# Fitting a Nanobody to a Mixed Hydrophobic and Polar Site

A site that combines hydrophobic side chains, acidic groups and exposed backbone poses a problem of balance: a binder must cover nonpolar surface while compensating any polar group that it cuts off from water. The target here, the UPF0122 protein SAMN04488698_101263 from Clostridia, presented such a site. All structures and binding changes described below were predictions of a computational model, not experimental observations.

Target sequence: MICLLERAVRIGNLFAFYEELLTERQQEMIRLYFYHDLSLGEIADEYSISRQAVYDNLQRAEAALEDYEAKLGLVKKHKKNQVKVKKLANIVDKIANQIDDKEVKSLLEIVDDLGELSD

Starting nanobody sequence: DVQLVESGGGLVQPGGSLRLSCAASGFTDGIFAMGWFRQAPGKEREFIGSIDILRGKIFYAVSEKGRFTISRDNSKNTLYLQMNSLRPEDTAVYYCAAVVELPTGLFEIYWGQGTLVTVSS

This is the structural model for those sequences.
């Protein structure tokens, strides 16, 4: 069951990048299941459909997200960039009192911009 | 970042009880869920149970139902695992984990260092 938490993390990351490529129904069900932690039964009650239909919808949405990532790789690239951004921030901190305050401010703004999730 | 510190492990006799604690600190506002896991020597890490922080809903692994209870302090940031009727096969390192949405928009899992529970006569 360690895989359940890791799967939730992965789906959350995929959804953050690809949610607009899913149908509105898929987006809503993913938010209810993964962000709001509703059970399949609670979601089924909300939509007046079977638990199996909810499960099937979530499985298709999840497969679509994985397919987009297999083709586009945006989550993988973002994770690699975040490692670099952290290293860069650490270097800036180490040299901050050796360079001009305006340059420190400019560097930190760039580091912050690079660390934000792209739309 | 989130830091998780487990405590309460130790040596206990079969049939005994033990309560583990997990204190969370750092960026705790991003925590969505916390959970307990264990790893016996030579085995894969095993899920025990978890809590959805927002709703307070608790999930248990089927195999651990009835002996273990997960709870959270009203002061929030401390997760507990009450273990009763302990058996030698419960001997393992027990880990706390948290699922966090970071300011970067990415979701990460954070792990504690673990606390050893030994059940033997």
């Amino acid at each position: 069951m360690i895989c359940l938490l890791e799967r939730a993390v992965r789906i959350g990351n995929l959804f953050a990048f690809y949610e607009e490529l899913l149908t509105e129904r898929q987006q809503e069900m993913i938010r209810l299941y993964f962000y709001h932690d509703l059970s399949l039964g609670e979601i089924a009650d909300e939509y007046s459909i079977s638990r199996q239909a909810v499960y099937d919808n979530l499985q298709r949405a999840e497969a679509a997200l994985e397919d987009y990532e297999a083709k586009l790789g945006l989550v993988k690239k973002h994770k690699k960039n975040q490692v670099k951004v952290k290293k860069l921030a650490n270097i800036v901190d180490k040299i901050a009192n050796q360079i001009d305050d305006k340059e420190v401010k400019s560097l930190l703004e760039i580091v912050d911009d690079l660390g934000e999730l792209s739309d | 970042d989130v830091q998780l510190v487990e405590s309460g492990g130790g040596l206990v006799q079969p049939g005994g009880s033990l309560r583990l604690s997990c204190a969370a600190s750092g960026f705790t506002d991003g925590i969505f869920a916390m959970g307990w896991f264990r790893q016996a020597p030579g085995k894969e890490r095993e899920f025990i149970g978890s809590i959805d922080i927002l709703r307070g809903k608790i999930f248990y692994a089927v195999s651990e139902k009835g002996r273990f209870t997960i709870s959270r302090d009203n002061s929030k940031n401390t997760l507990y695992l009450q273990m009763n009727s302990l058996r030698p096969e419960d001997t393992a390192v027990y880990y706390c984990a948290a699922v966090v949405e970071l300011p970067t928009g990415l979701f990460e899992i954070y792990w504690g260092q673990g606390t050893l529970v030994t059940v033997s006569s």

Residues are numbered sequentially along each chain, not by an antibody scheme. At the start, the binder's CDR3 loop lay across a helical face bearing target Leu5, Val9, Gly12 and Asn13, while CDR2 met target His36, Asp37 and Glu42. Every substitution was made in the binder, and each design was built on and compared with the incumbent, the best design up to that point.

## Arg55 and the edges of the site

Design 1 placed methionine in place of Arg55, in CDR2, and the predicted effect was negative. The arginine had donated a hydrogen bond to the backbone of target His36 and rested against target Asp37. With methionine, the complex could not be modelled reliably. Methionine is long and flexible but has no charge or side-chain donor, so length alone was probably insufficient.

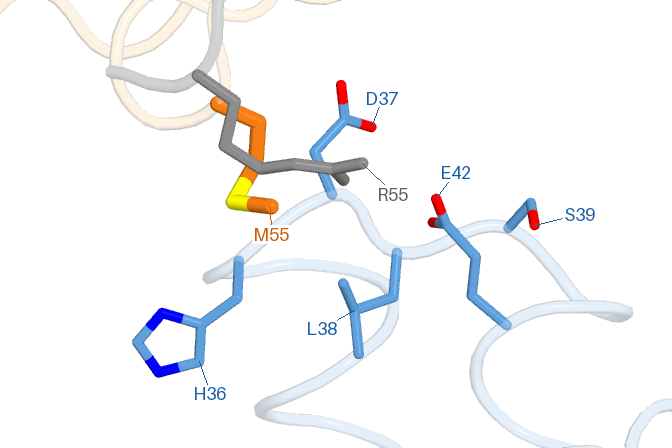
Methionine in place of Arg55, laid onto the earlier pose near target His36, Asp37 and Glu42, with the old side chain gray, the new one orange and target residues blue. Throughout, dashed lines are the polar contacts of just the one model drawn; the description keeps to bonds found in a majority of the models.

Design 2 combined tryptophan in place of Phe32, in CDR1, with glycine in place of Thr104, in CDR3. The pair was predicted to be tolerated. The larger ring settled against target Tyr35, which phenylalanine had only grazed, while glycine gave up threonine's contact with target Gln82. The salt bridge from binder Lys57 to target Glu42 also disappeared. Gains and losses may have cancelled, and neither substitution was kept.

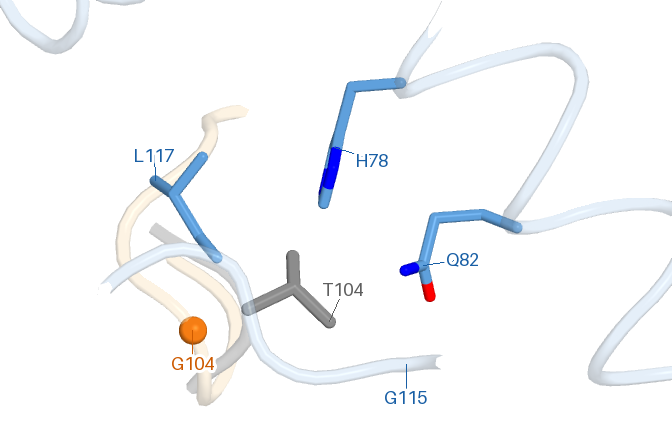
Glycine in place of Thr104, with target His78, Gln82 and Leu117.

Design 3, with asparagine in place of Arg55, was a poorer predicted binder. No dependable structure emerged to show what became of the hydrogen bond to target His36. Asparagine can donate such bonds, but it is short and neutral, which suggested that polarity could not make up for arginine's reach and charge.

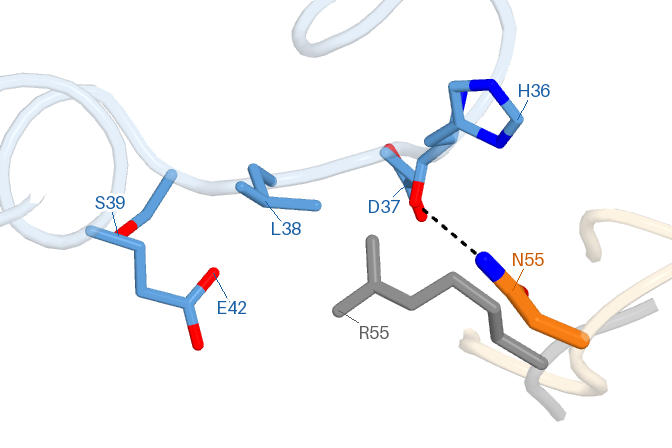
Asparagine in place of Arg55, beside target His36, Asp37 and Glu42.

Histidine in place of Arg55, in design 4, was disfavored by the calculation. The binding geometry was again uncertain. Histidine is shorter than arginine and mostly uncharged at neutral pH. Taken together, these replacements implied that the region around target His36 and Asp37 preferred a long, positively charged donor, and Arg55 stayed.

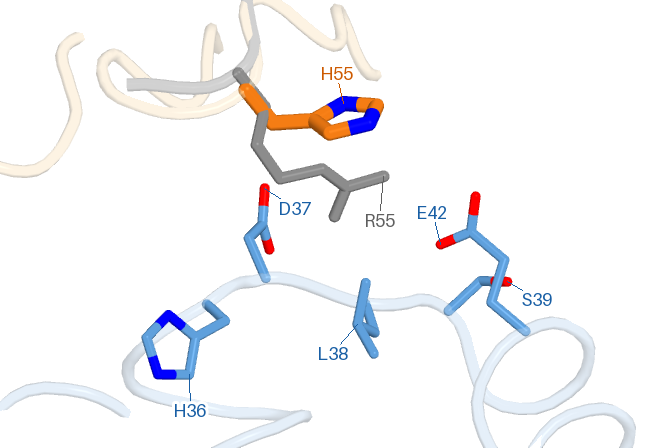
Histidine in place of Arg55, laid onto the earlier pose near target His36, Asp37 and Glu42.

Design 5 carried isoleucine in place of Gly105, in CDR3, and the predicted effect was neutral. Glycine had made only glancing contact with target Asn13, Ala16 and Leu117. The variant could not be positioned with confidence, so contacts did not explain why a bulky, branched residue was tolerated. The starting design remained the incumbent.

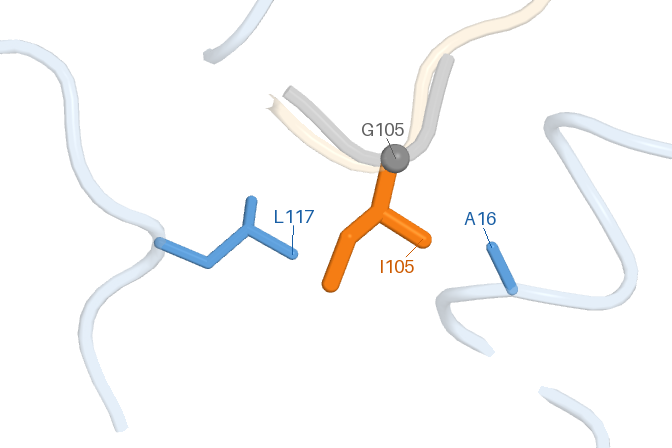
Isoleucine in place of Gly105, with target Ala16 and Leu117.

## Between target Leu5 and Asp37

Design 6 introduced arginine in place of Phe59, in CDR2, and leucine in place of Ile109, in CDR3. Together they were expected to enhance affinity. Phenylalanine had rested against target Asp37 without compensating its charge, whereas arginine formed a salt bridge with it. Leucine covered target Leu5 and Glu6, as isoleucine had. The new charge pair was a plausible explanation, although neither substitution was tested alone. Both were carried forward in the new incumbent.

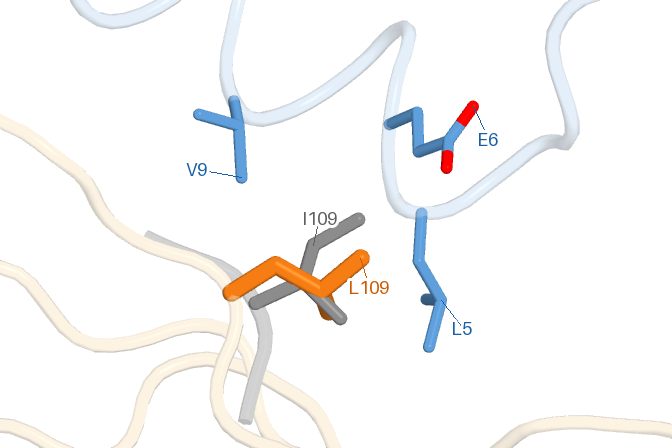
Leucine in place of Ile109, against target Leu5, Glu6 and Val9.

Design 7 had methionine in place of Arg59 and histidine in place of Glu108, in CDR3, a combination predicted to be damaging. The salt bridge to target Asp37 gave way to a nonpolar contact with target Leu4, the binder shifted, and its Leu109 lost contact with target Glu6. Histidine, like glutamate, only brushed target Val9. The result was consistent with a useful charge at position 59 but did not isolate it, and design 6 stood.

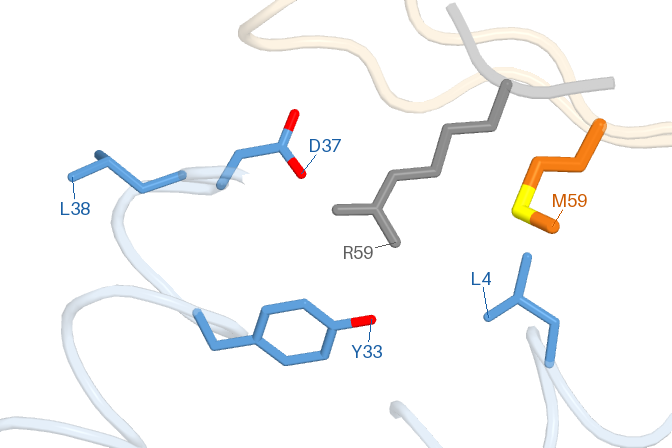
Methionine in place of Arg59, with target Leu4, Tyr33 and Asp37.

In design 8, leucine in place of Phe32 accompanied phenylalanine in place of Leu109. The calculation disfavored the pair. In the incumbent, Phe32 lay against target Tyr35 and Leu109 against target Leu5 and Glu6; the variant yielded no trustworthy arrangement. Removing one ring may have cost packing, or adding the other may have crowded the helix.

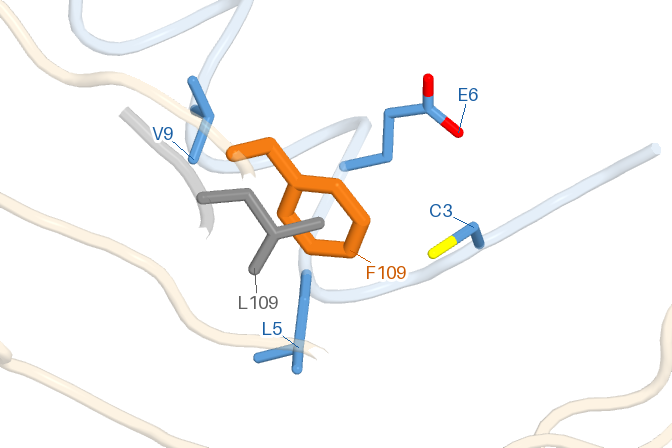
Phenylalanine in place of Leu109, near target Leu5, Glu6 and Val9.

Design 9, with glutamate in place of Lys57 in CDR2, was expected to reduce affinity. Lysine had formed a salt bridge with target Glu42 and a hydrogen bond to the backbone of target Asp37. Glutamate made no lasting contact, probably because these acidic neighbors repelled it. A new hydrogen bond from binder Arg59 to target Tyr33 evidently did not offset the loss.

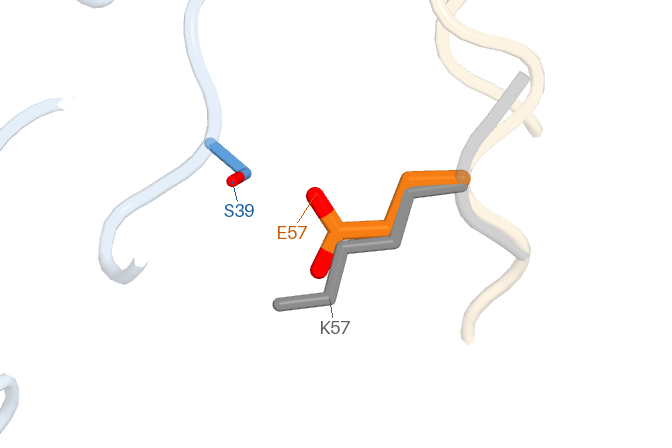
Glutamate in place of Lys57 near target Ser39, with the old binder laid onto the new pose.

Design 10 altered CDR3 with glycine in place of Ala97 and aspartate in place of Glu108. The predicted effect was negative. The original residues had scarcely reached target Leu5 and Val9, respectively, and the variant's placement was unreliable, so contacts offered no explanation. Glycine might have loosened the base of the loop. Design 6 remained the incumbent.

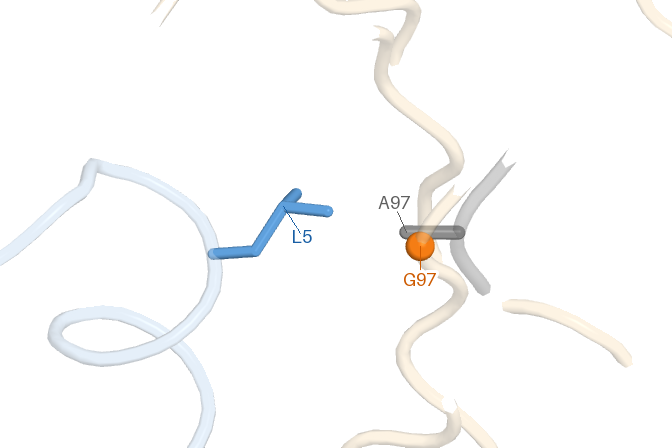
Glycine in place of Ala97, with target Leu5.

## CDR2 and the target loop around Asp37

Glutamate in place of Asp52, in design 11, was predicted to be tolerated. Both side chains lay against target Asp37, holding negative charge close to negative charge. An extra methylene group apparently left that relationship unchanged, and the substitution was not adopted.

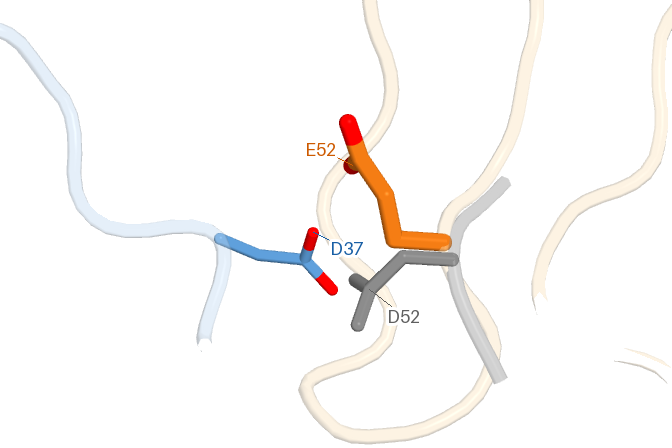
Glutamate in place of Asp52, beside target Asp37.

Design 12 carried arginine in place of Lys57 and was favored by the calculation. Lysine's salt bridge to target Glu42 and hydrogen bond to the target Asp37 backbone were exchanged for hydrogen bonds to the backbones of target Tyr33 and Leu38. Arginine also lay against target Tyr33 and Asp37, and the backbone of binder Leu54 gained a hydrogen bond to the latter. Because the charge was conserved, the advantage probably came from the broad, flat guanidinium group, which can donate to separate acceptors while packing with its face. This design became the incumbent.

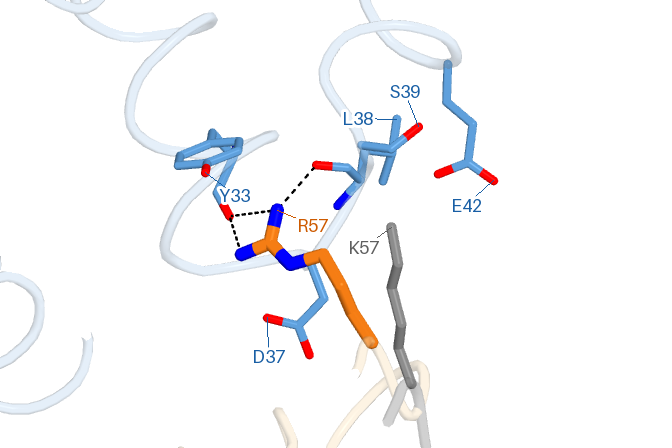
Arginine in place of Lys57, with target Tyr33, Asp37, Leu38 and Glu42.

Arginine in place of Asp52, in design 13, was predicted to be advantageous. It kept the contact with target Asp37, removed the opposition of like charges, and added hydrogen bonds to the backbones of target Phe34 and Tyr35. Nearby, binder Arg57 gained a salt bridge with target Asp37, binder Arg55 bonded to that residue's backbone, and binder Phe32 moved from target Tyr35 to Phe34. Since a longer acid had made no difference, relief of repulsion and the new donors were the likely causes. Design 13 became the incumbent.

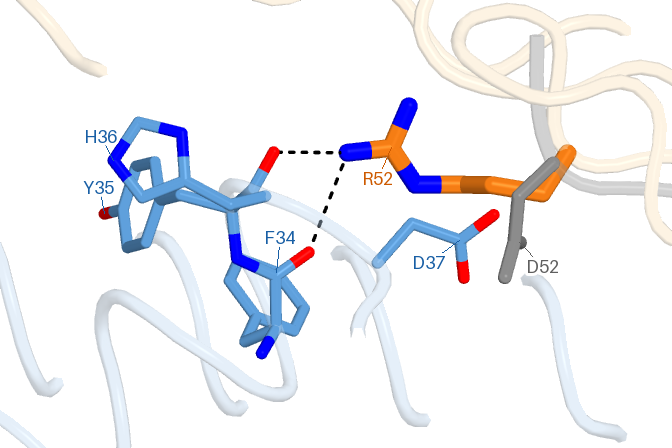
Arginine in place of Asp52, with target Phe34, Tyr35, His36 and Asp37.

## The aromatic surfaces of the target

Design 14 paired aspartate in place of Glu101 with tyrosine in place of Leu106, both in CDR3, and was a poorer predicted binder. The shorter acid lost glutamate's faint contact with target Tyr35. Leucine had lain against target Phe17 and His78; tyrosine kept His78 but met target Asn13 and Leu117 instead of Phe17. Binder Phe32 and Ser50 also lost packing contacts. The larger, more polar ring may have fitted less well, though the effects of the substitutions could not be separated.

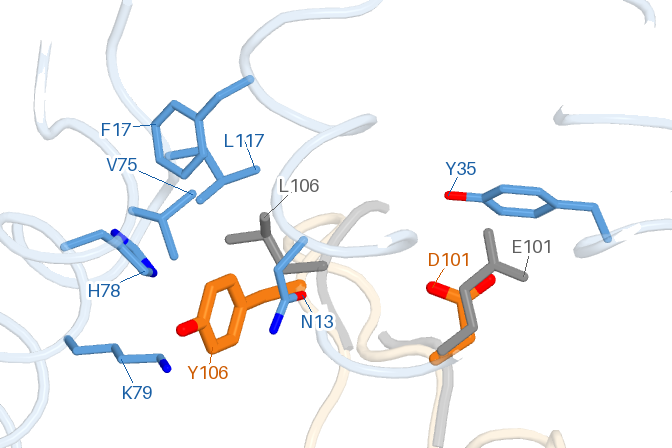
Tyrosine in place of Leu106 and aspartate in place of Glu101, with target Asn13, Phe17, Tyr35, His78 and Leu117.

For design 15, with arginine in place of Glu101, the predicted effect was neutral. Arginine lay more fully against target Tyr35, and binder Arg52 gained a salt bridge with target Asp37, while binder Phe47 lost contact with target Cys3. Exchanging an acid for arginine thus appeared to help only in suitable surroundings, and Glu101 was retained.

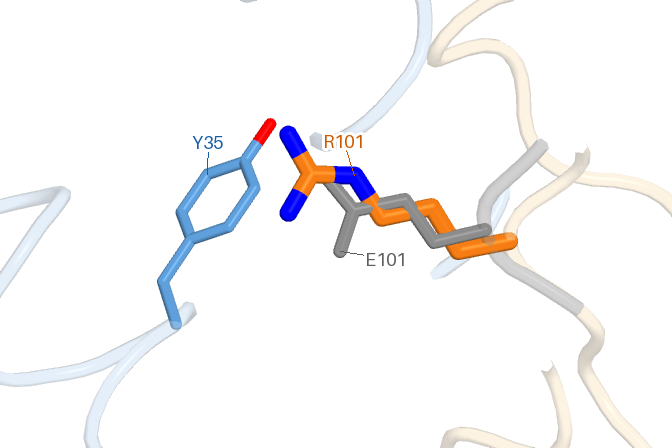
Arginine in place of Glu101, beside target Tyr35.

Design 16, with threonine in place of Phe107 in CDR3, was expected to reduce affinity. The phenyl ring had spanned target Val9, Gly12, Phe34 and Tyr35. Threonine preserved the backbone hydrogen bond to target Asn13 and still touched Val9 and Gly12, but no longer reached the aromatic pair. Hydrogen bonds in CDR2 also rearranged. A large hydrophobic side chain seemed necessary to connect these parts of the site, and Phe107 stayed.

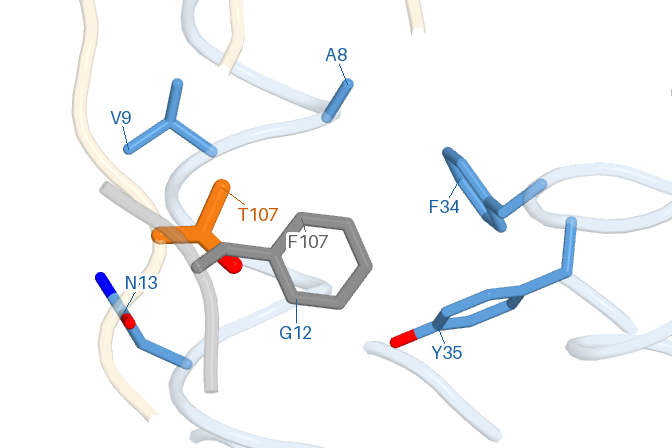
Threonine in place of Phe107, among target Val9, Gly12, Asn13, Phe34 and Tyr35.

Phenylalanine in place of Leu54, in CDR2 of design 17, left predicted binding about the same. Either side chain rested on target His36. Elsewhere, binder Arg52 gained a salt bridge with target Asp37, while binder Phe47 and Ser50 lost contacts with target Cys3 and Leu5, respectively. The ring found no additional partner and was not kept.

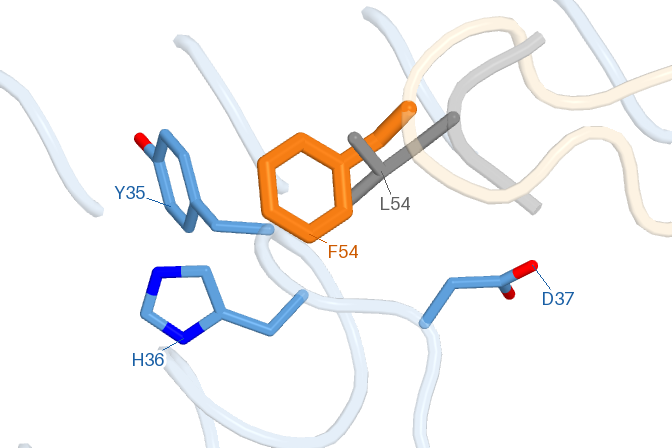
Phenylalanine in place of Leu54, with target Tyr35, His36 and Asp37.

Design 18 had histidine in place of Phe32 and was neither favored nor disfavored by the calculation. Packing against target Phe34 faded to light contact with it and with target Tyr35 and Asp37, while binder Arg52 and Arg55 redistributed their polar interactions. Close packing at position 32 therefore seemed dispensable, at least with a ring still present. The incumbent was unchanged.

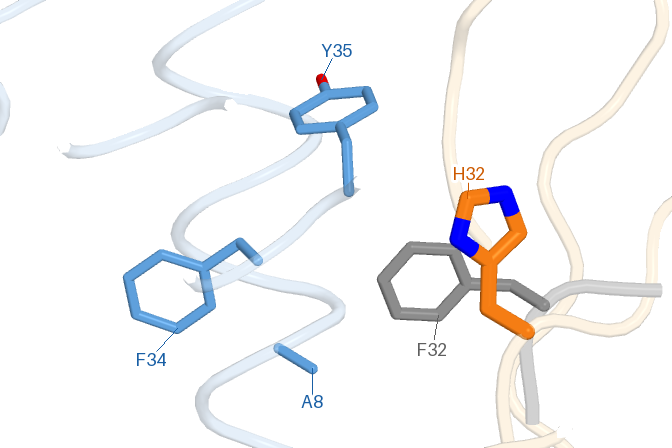
Histidine in place of Phe32, near target Ala8, Phe34 and Tyr35.

Lysine in place of Glu101, in design 19, was predicted to be tolerated. Like glutamate, it only skimmed target Tyr35, and new contacts from binder Arg52 to target Asp37 and from binder Leu106 to target Asn13 brought no clear advantage. As with arginine, the sign of the charge seemed to matter little here, and the substitution was not adopted.

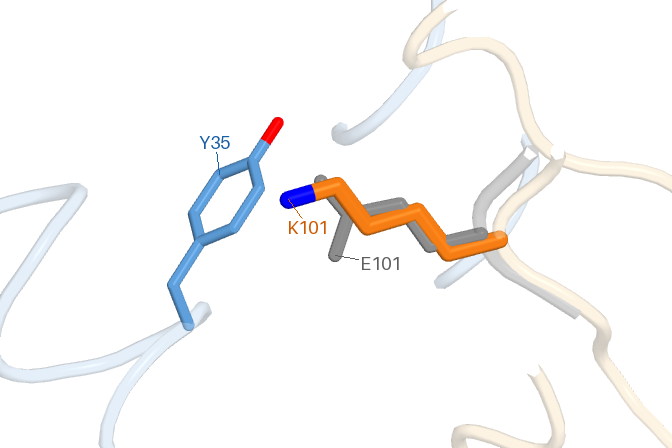
Lysine in place of Glu101, beside target Tyr35.

## The interface as a whole

Design 13 was the best overall, a far better predicted binder than the start, with a confidently modelled interface. It carried arginine in place of each of Asp52, Lys57 and Phe59, and leucine in place of Ile109.

Final sequence: DVQLVESGGGLVQPGGSLRLSCAASGFTDGIFAMGWFRQAPGKEREFIGSIRILRGRIRYAVSEKGRFTISRDNSKNTLYLQMNSLRPEDTAVYYCAAVVELPTGLFELYWGQGTLVTVSS

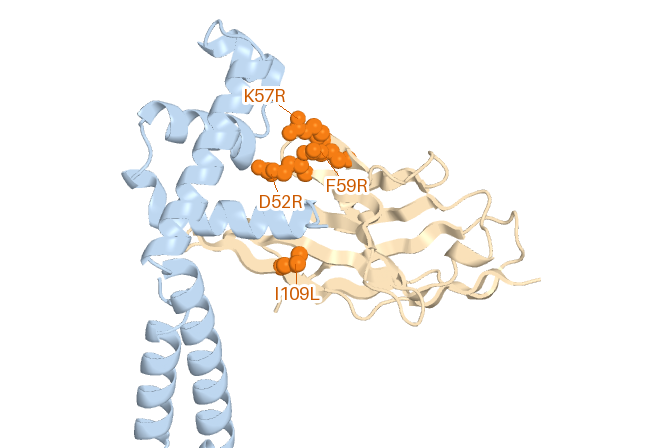
The whole final complex, with the target pale blue, the binder pale orange and the side chains that differ from the start as orange spheres.

The predictions favored long, positively charged hydrogen-bond donors in CDR2, facing the target's acidic groups and exposed backbone. In the final complex, binder Arg52 bonded to the backbones of target Phe34 and Tyr35, binder Arg55 engaged the target Asp37 backbone and Glu42, and binder Arg57 formed a salt bridge with target Asp37. Binder Arg59 now lay against target Leu4; its role was less certain, because it was never varied alone.

Across the helical face, the predictions favored hydrophobic coverage, most clearly by a large ring at binder position 107. Binder Val99, Leu109 and framework Phe37 covered target Leu5, while binder Leu106 met target Phe17 and His78. Binder positions 32, 54 and 101 tolerated some variety without predicted gain.

The calculations argued against acids at binder positions 52 and 57, neutral replacements for Arg55, and a small polar side chain at 107. Aromatic rings at 106 and 109 also warranted caution, although each was disfavored only alongside another substitution.